The target is an HTH HARE-type domain-containing protein from Anaerolineae, possibly just one domain of it: MKILEPDYNSPPITDQALKILDVLQDKPGEWMKRKEIALALGKRRLTPYDIELLQRLCDEKLAEIGKRPNPTPIGFEYAYRAMSED

The starting binder is a nanobody (VHH), numbered sequentially along its chain: QVQLVETGGGLVQTGGSLRLSCKASGRTFYFSTMGWFRQAPGKERDFVAKITASDGRRTYADSVKGRFTISRDNASNMVYLLMNNLKPEDTAVYYCAASIHVRLESPSPEKFKYWGQGTQVTVSS

A model of the two together, with the target as the first chain:
Amino acid sequence: MKILEPDYNSPPITDQALKILDVLQDKPGEWMKRKEIALALGKRRLTPYDIELLQRLCDEKLAEIGKRPNPTPIGFEYAYRAMSED
Amino acid sequence: QVQLVETGGGLVQTGGSLRLSCKASGRTFYFSTMGWFRQAPGKERDFVAKITASDGRRTYADSVKGRFTISRDNASNMVYLLMNNLKPEDTAVYYCAASIHVRLESPSPEKFKYWGQGTQVTVSS
């Protein structure tokens, strides 16, 4: 699968996507919650655009998403990690 | 899927210059640390140079430092190796390689997952 090029129907890969992936790859094998990713990026929270980029990285198999149990009424929260070399 | 194709190899006299090119396709180019390696007959594959995706930081083997320059052009999906002041000991098959990491500190070839087929560089005396 080719890296997506800029067009009106497919947003371009950006420097922000590189920063997000770099954050995940800095802790190989570790699951990071959205808040932890935001803090590593120097933010209080991830923007909707950051969440979209995380999904794009998962779709391209550069990262993966998982669910982690937590004590909220929903019972879980999302976490991400860089795809392993395997 | 990543494909890497090297071009620009050939025969050159000692002291000469050559520029190798690597055309990358697929999703890993923009996100990849890219590297050049070389292998002389009967020897193991040796690190030559690498360039990170994150900040474009370049690293060189001591034997080529000051003579070789790695660069990348993300718009054209190209990686280059400019080789100046070539010596007979630079004779080898040169390989372009890609890692899945945006920033890779290790020069070890097992950290690079994708490889081109190689291009021959021969430096005559």

The site is a nonpolar, mostly helical patch (the target's Leu18, Leu21, Leu57 and Leu62) bordered by Gln25 and the acidic Asp15, Asp22, Glu60 and Glu85. The nanobody starts with Phe31 of CDR1 and Val102 of CDR3 on the patch, and Arg103 salt-bridged to the target's Asp22 and Asp26. All structures and binding outcomes here are predictions from modelled interfaces, not measurements. Each round mutates the parent sequence, meaning the best design so far.

## Round 1: positions 31 and 53

The mutations are phenylalanine 31 to tyrosine and alanine 53 to serine. Phe31 lies against the target's Ile13, Ala17 and all four leucines, while Ala53 in CDR2 grazes Leu18. The variant is a poorer predicted binder and cannot be placed reliably. Burying a hydroxyl among leucines may be costly, but either mutation could be responsible.

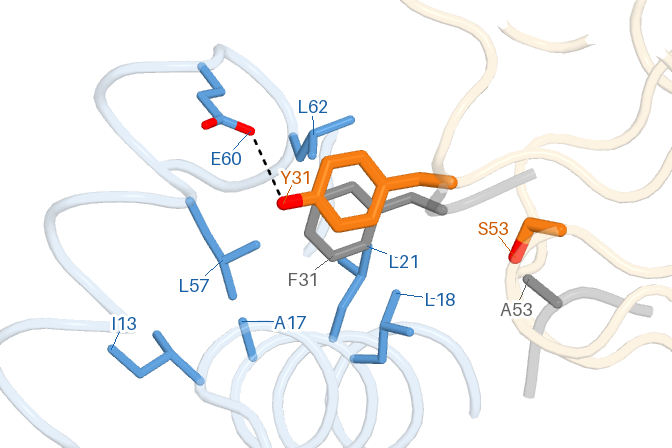
Tyr31 and Ser53 near the target's Leu18, Leu21, Leu57 and Leu62, with old side chains gray, new ones orange and target residues blue. Throughout, dashed lines are the polar contacts of just the one model drawn; the description keeps to bonds found in a majority of the models.

## Round 2: positions 54 and 101

Serine 54 goes to isoleucine in CDR2, and histidine 101 to arginine in CDR3. Ser54 brushes the target's Asp22, and His101 hydrogen-bonds to its Glu85. Together they are predicted to improve binding, and this becomes the parent sequence.

Ile54 packs against the target's Leu18 and Asp22. Arg101 rests on Gln25 and Glu85, hydrogen-bonding to the former's backbone and salt-bridging the latter. The pose shifts, costing Tyr30 its bond to the target's Asp15 and Arg103 its bridge to Asp26. Extra nonpolar cover and complementary charge could both contribute.

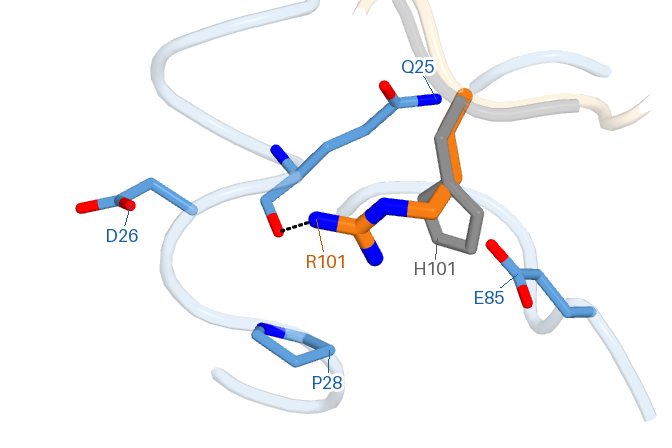
Histidine 101 to arginine, with the target's Gln25, Asp26, Pro28 and Glu85.

## Round 3: position 28

Threonine 28, which just reaches the target's Glu60 from CDR1, becomes asparagine. This is predicted to be harmless, though no gain, so the parent sequence stays. Asn28 makes no lasting contact, and there was probably little to lose.

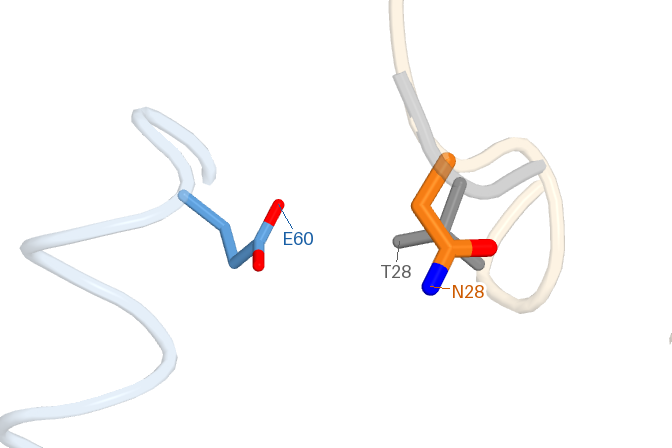
Threonine 28 to asparagine, with the target's Glu60.

## Round 4: position 102

Valine 102 becomes isoleucine. The valine sits against the target's Leu18, Leu21 and Asp22, with its backbone bonded to Gln25. The mutation is computed to be very unfavorable, and no dependable pose emerges. Since isoleucine is only one carbon larger, the space appears to be tight.

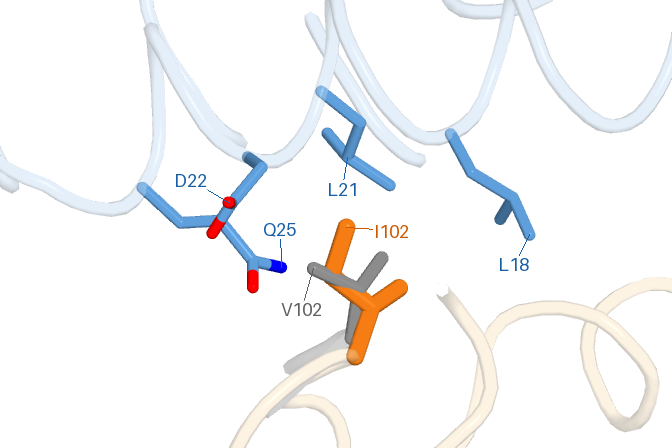
Valine 102 to isoleucine, with the target's Leu18, Leu21, Asp22 and Gln25.

## Round 5: positions 101 and 102

Arginine 101 goes to threonine and valine 102 to histidine. The arginine engages the target's Gln25 and Glu85, and the valine its Leu18, Leu21 and Asp22. The modelled interface deteriorates sharply, leaving the binding geometry uncertain. A bulkier, polar ring at 102 fits the crowding explanation, although losing the arginine may also matter.

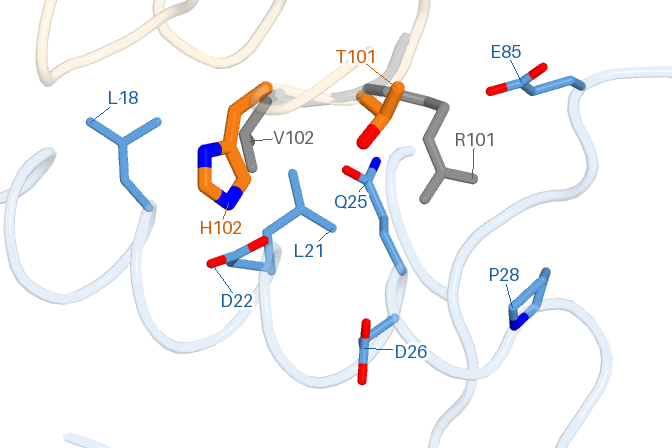
Thr101 and His102 laid onto the earlier pose, near the target's Leu18, Leu21, Gln25 and Glu85.

## Round 6: position 53

Alanine 53, in light contact with the target's Leu18, becomes tryptophan. This is predicted to impair binding severely.

Trp53 does pack on Leu18, but the pose moves. The binder's Arg27 and Lys113 gain contact with Glu60 and Glu85, while Tyr30 leaves Thr14, Phe31 leaves Ala17, and Arg101 loses its bond to Gln25. The large ring seems to push the nanobody out of a better fit.

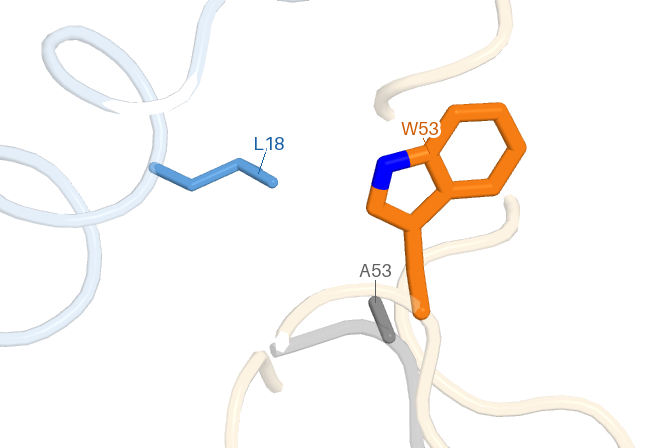
Alanine 53 to tryptophan beside the target's Leu18, with the old binder laid onto the new pose.

## Round 7: positions 101 and 105

Arginine 101 returns to histidine, and glutamate 105 becomes lysine. Arg101 holds the target's Gln25 and Glu85, whereas Glu105 has no regular partner. The result is a poorer predicted binder.

His101 only skims Gln25, Lys105 finds no partner either, and Tyr30 gains a hydrogen bond to the target's Thr14 in a shifted pose. Losing arginine's contacts is the likelier cause, but it is not isolated.

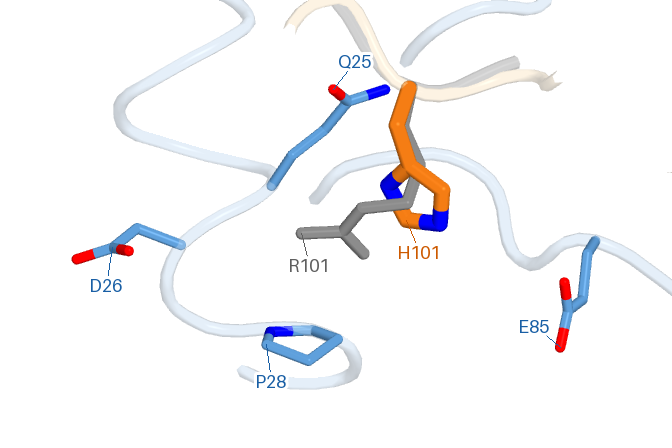
Arginine 101 to histidine, with the target's Gln25, Asp26, Pro28 and Glu85.

## Round 8: positions 27 and 111

The mutations are arginine 27 to tyrosine in CDR1 and lysine 111 to aspartate in CDR3. Arg27 grazes the target's Glu60, and Lys111 makes no consistent contact. Predicted binding is essentially unchanged, and neither is kept. Tyr27 packs on Glu60, Asp111 just reaches Glu85, and Arg101 loses its salt bridge. These effects may cancel, or each may be small.

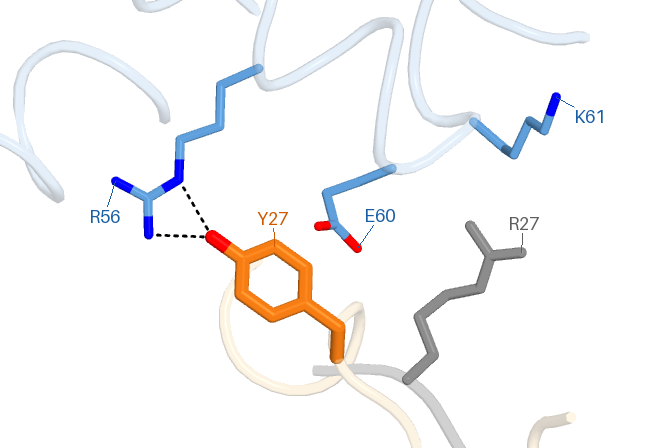
Arginine 27 to tyrosine, with the target's Arg56, Glu60 and Lys61.

## Round 9: positions 30 and 101

Tyrosine 30, resting on the target's Thr14, goes to phenylalanine, and arginine 101, engaging its Gln25 and Glu85, goes to aspartate. The pair is predicted to be very harmful, with no trustworthy pose. Repulsion between Asp101 and the target's Glu85 is plausible, though Phe30 may share the blame.

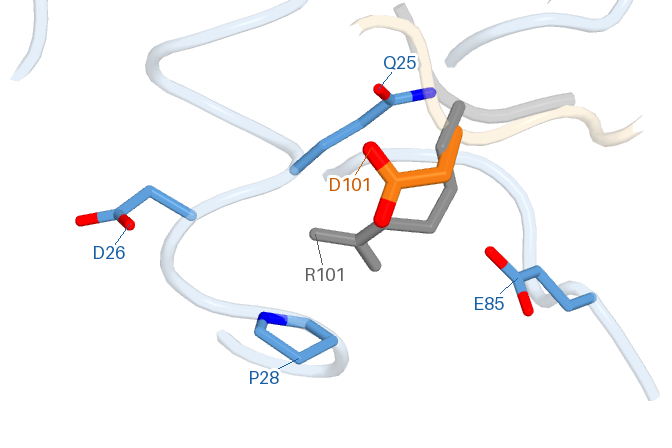
Arginine 101 to aspartate laid onto the earlier pose, with the target's Gln25, Asp26, Pro28 and Glu85.

## Round 10: position 32

Serine 32, a CDR1 residue with no stable target contact, becomes methionine. The modelled interface improves, making this the parent sequence.

Met32 has no stable contact either, but the pose adjusts. Arg27 now packs and forms a salt bridge with the target's Glu60, and Thr28 reaches Leu62, while Arg101 gives up its bridge to Glu85. The effect looks indirect, perhaps through the shape of CDR1.

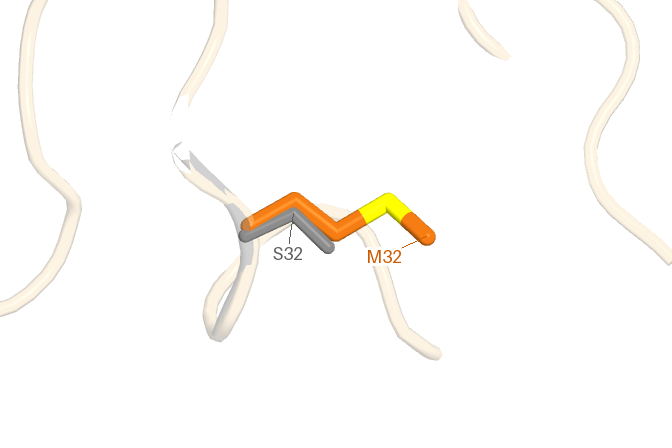
Serine 32 to methionine, with no target residue close enough to draw.

## Round 11: position 103

Arginine 103, salt-bridged to the target's Asp22, becomes lysine. The swap is computed to be neutral and is not kept. Lys103 preserves the bridge and packs against Asp22, suggesting that either positive side chain serves.

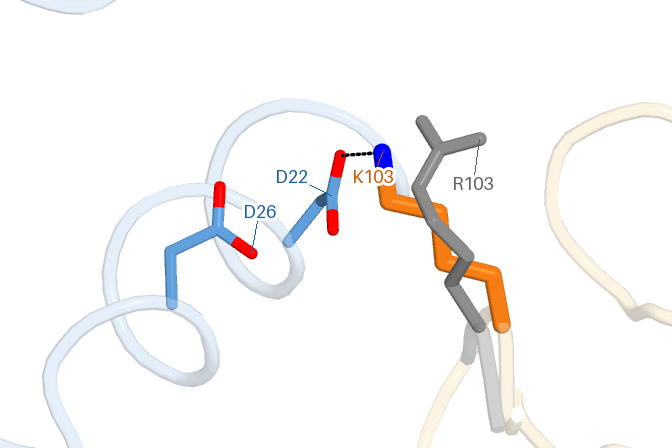
Arginine 103 to lysine, with the target's Asp22 and Asp26.

## Round 12: position 100

Isoleucine 100 in CDR3 becomes aspartate. Its side chain lies on the target's Leu62 and Glu85, and its backbone bonds to Gln25 and Glu85. The variant is a far poorer predicted binder.

Asp100 keeps only the Gln25 bond and sits near the like-charged Glu85. As the pose shifts, the binder's Tyr30 and Ser99 lose hydrogen bonds to Asp15 and Glu85. Repulsion and lost packing probably act together.

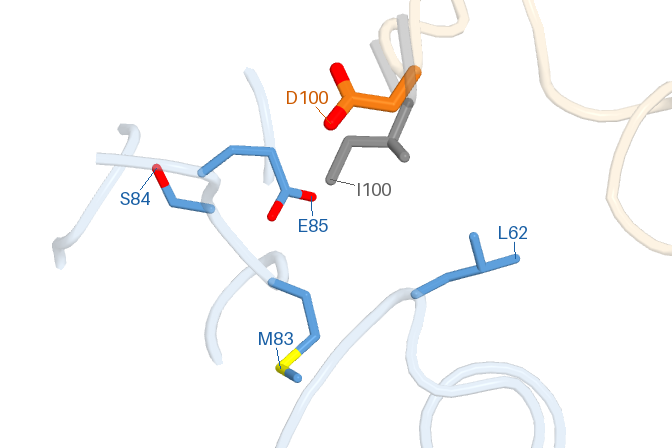
Isoleucine 100 to aspartate, with the target's Leu62, Met83, Ser84 and Glu85.

## Round 13: position 114

Tyrosine 114, which brushes the target's Glu85 from the end of CDR3, becomes tryptophan. Predicted binding holds level, and the parent sequence stays. Trp114 makes no persistent contact. The target's Glu85 trades hydrogen bonds with Ser99 and Ile100 for packing and a salt bridge with Arg101, apparently an even exchange.

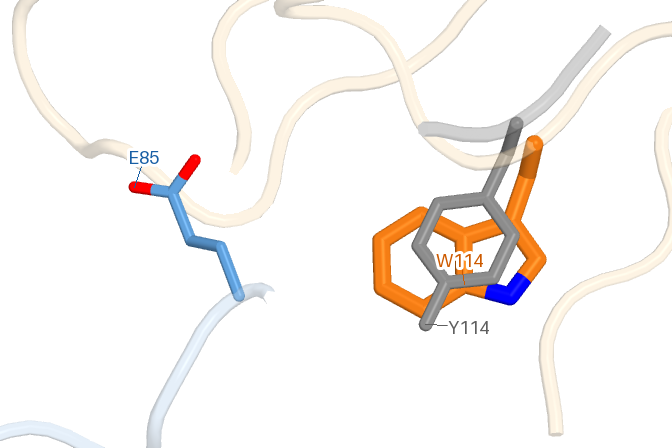
Tyrosine 114 to tryptophan, with the target's Glu85.

## Round 14: positions 30 and 101

Tyrosine 30 goes to tryptophan and arginine 101 to glutamate. In this parent sequence, Tyr30 packs on the target's Thr14 and Leu18 and bonds to Asp15, while Arg101 bonds to the Gln25 backbone. The combination is computed to be strongly unfavorable, and its placement is unreliable. An acid at 101 is again suspect, but again position 30 changes with it.

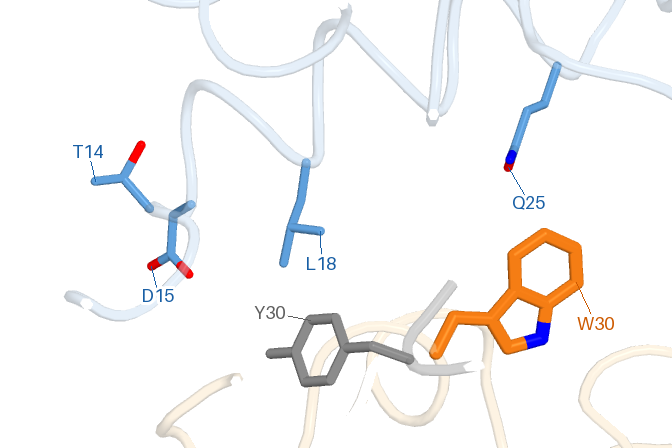
Tyrosine 30 to tryptophan, with the target's Thr14, Asp15, Leu18 and Gln25.

## Round 15: positions 30 and 100

Tyrosine 30 becomes asparagine and isoleucine 100 becomes methionine. Tyr30 touches the target's Thr14, Asp15 and Leu18, and Ile100 its Gln25, Leu62 and Glu85. The pair is predicted to be harmless but no better, and is not kept.

Asn30 retains only Thr14, Met100 reproduces isoleucine's contacts, and Arg101 gains packing on Glu85. The ring at 30 seems dispensable, at least alongside methionine.

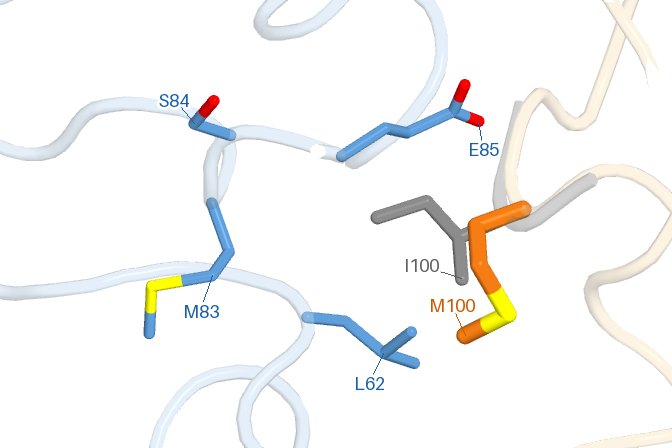
Isoleucine 100 to methionine, with the target's Leu62, Met83, Ser84 and Glu85.

## Round 16: position 101

Arginine 101, bonded to the backbone of the target's Gln25, becomes lysine. The modelled interface is about as good, so arginine stays. Lys101 only grazes Gln25 and Glu85, which suggests that positive charge may matter more than that particular bond.

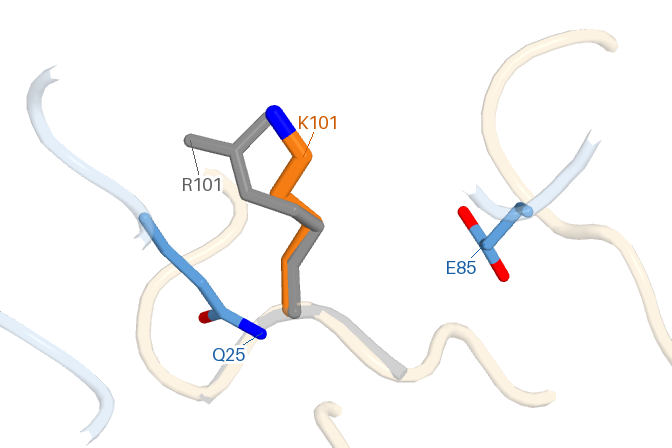
Arginine 101 to lysine, with the target's Gln25 and Glu85.

## Round 17: positions 100 and 101

Isoleucine 100 goes to serine and arginine 101 to histidine. Ile100 covers the target's Leu62 and Glu85, and both residues bond to Gln25. These mutations are predicted to impair binding.

Ser100 keeps the backbone bonds and adds a hydrogen bond to Glu85, but no longer reaches Leu62. His101 packs on Gln25 and Glu85 without arginine's bond. Lost nonpolar contact, lost charge or both could explain the decline.

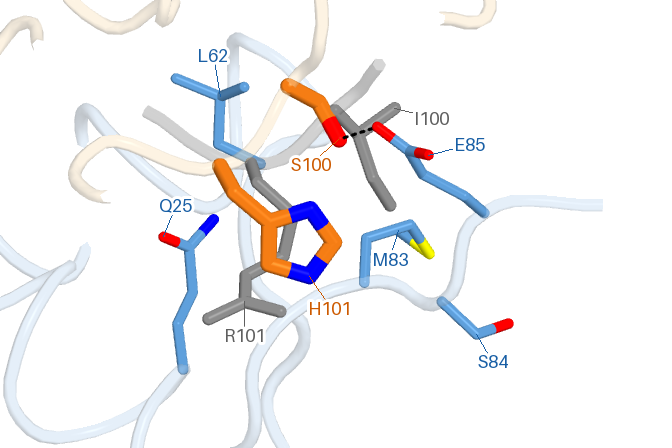
Ser100 and His101, with the target's Gln25, Leu62, Met83, Ser84 and Glu85.

## The resulting design

The best design carries serine 32 to methionine, serine 54 to isoleucine and histidine 101 to arginine. It is a far better predicted binder than the start, with a confidently modelled interface: QVQLVETGGGLVQTGGSLRLSCKASGRTFYFMTMGWFRQAPGKERDFVAKITAIDGRRTYADSVKGRFTISRDNASNMVYLLMNNLKPEDTAVYYCAASIRVRLESPSPEKFKYWGQGTQVTVSS

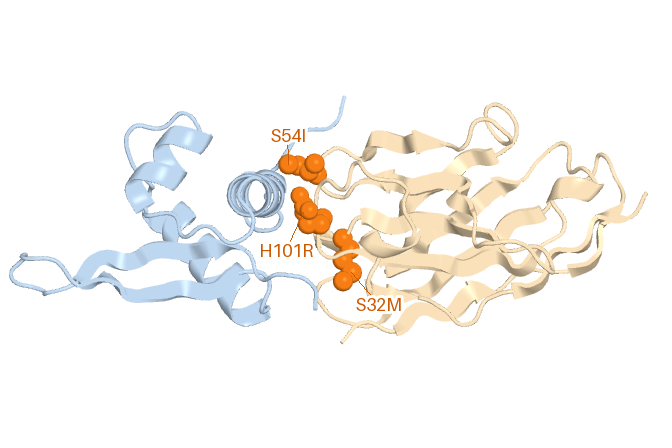
The final complex, with the target pale blue, the binder pale orange and side chains that differ from the start as orange spheres.

The predictions favor a close nonpolar fit over the target's leucine patch, with Phe31 and Val102 at the center, Ile54 beside Leu18, and isoleucine or methionine at 100 on Leu62. Backbone hydrogen bonds from binder positions 100 and 102 hold the target's Gln25.

Around the acidic rim, they favor arginine or lysine at 101 and 103, with Arg27 meeting the target's Glu60. Met32 appears to help indirectly, while positions 28 and 114 tolerate the substitutions tried.

They disfavor extra bulk at 53 or 102 and aspartate at 100. Acids at 101, histidine at 101 and tyrosine at 31 also look best avoided, although that evidence comes only from paired mutations.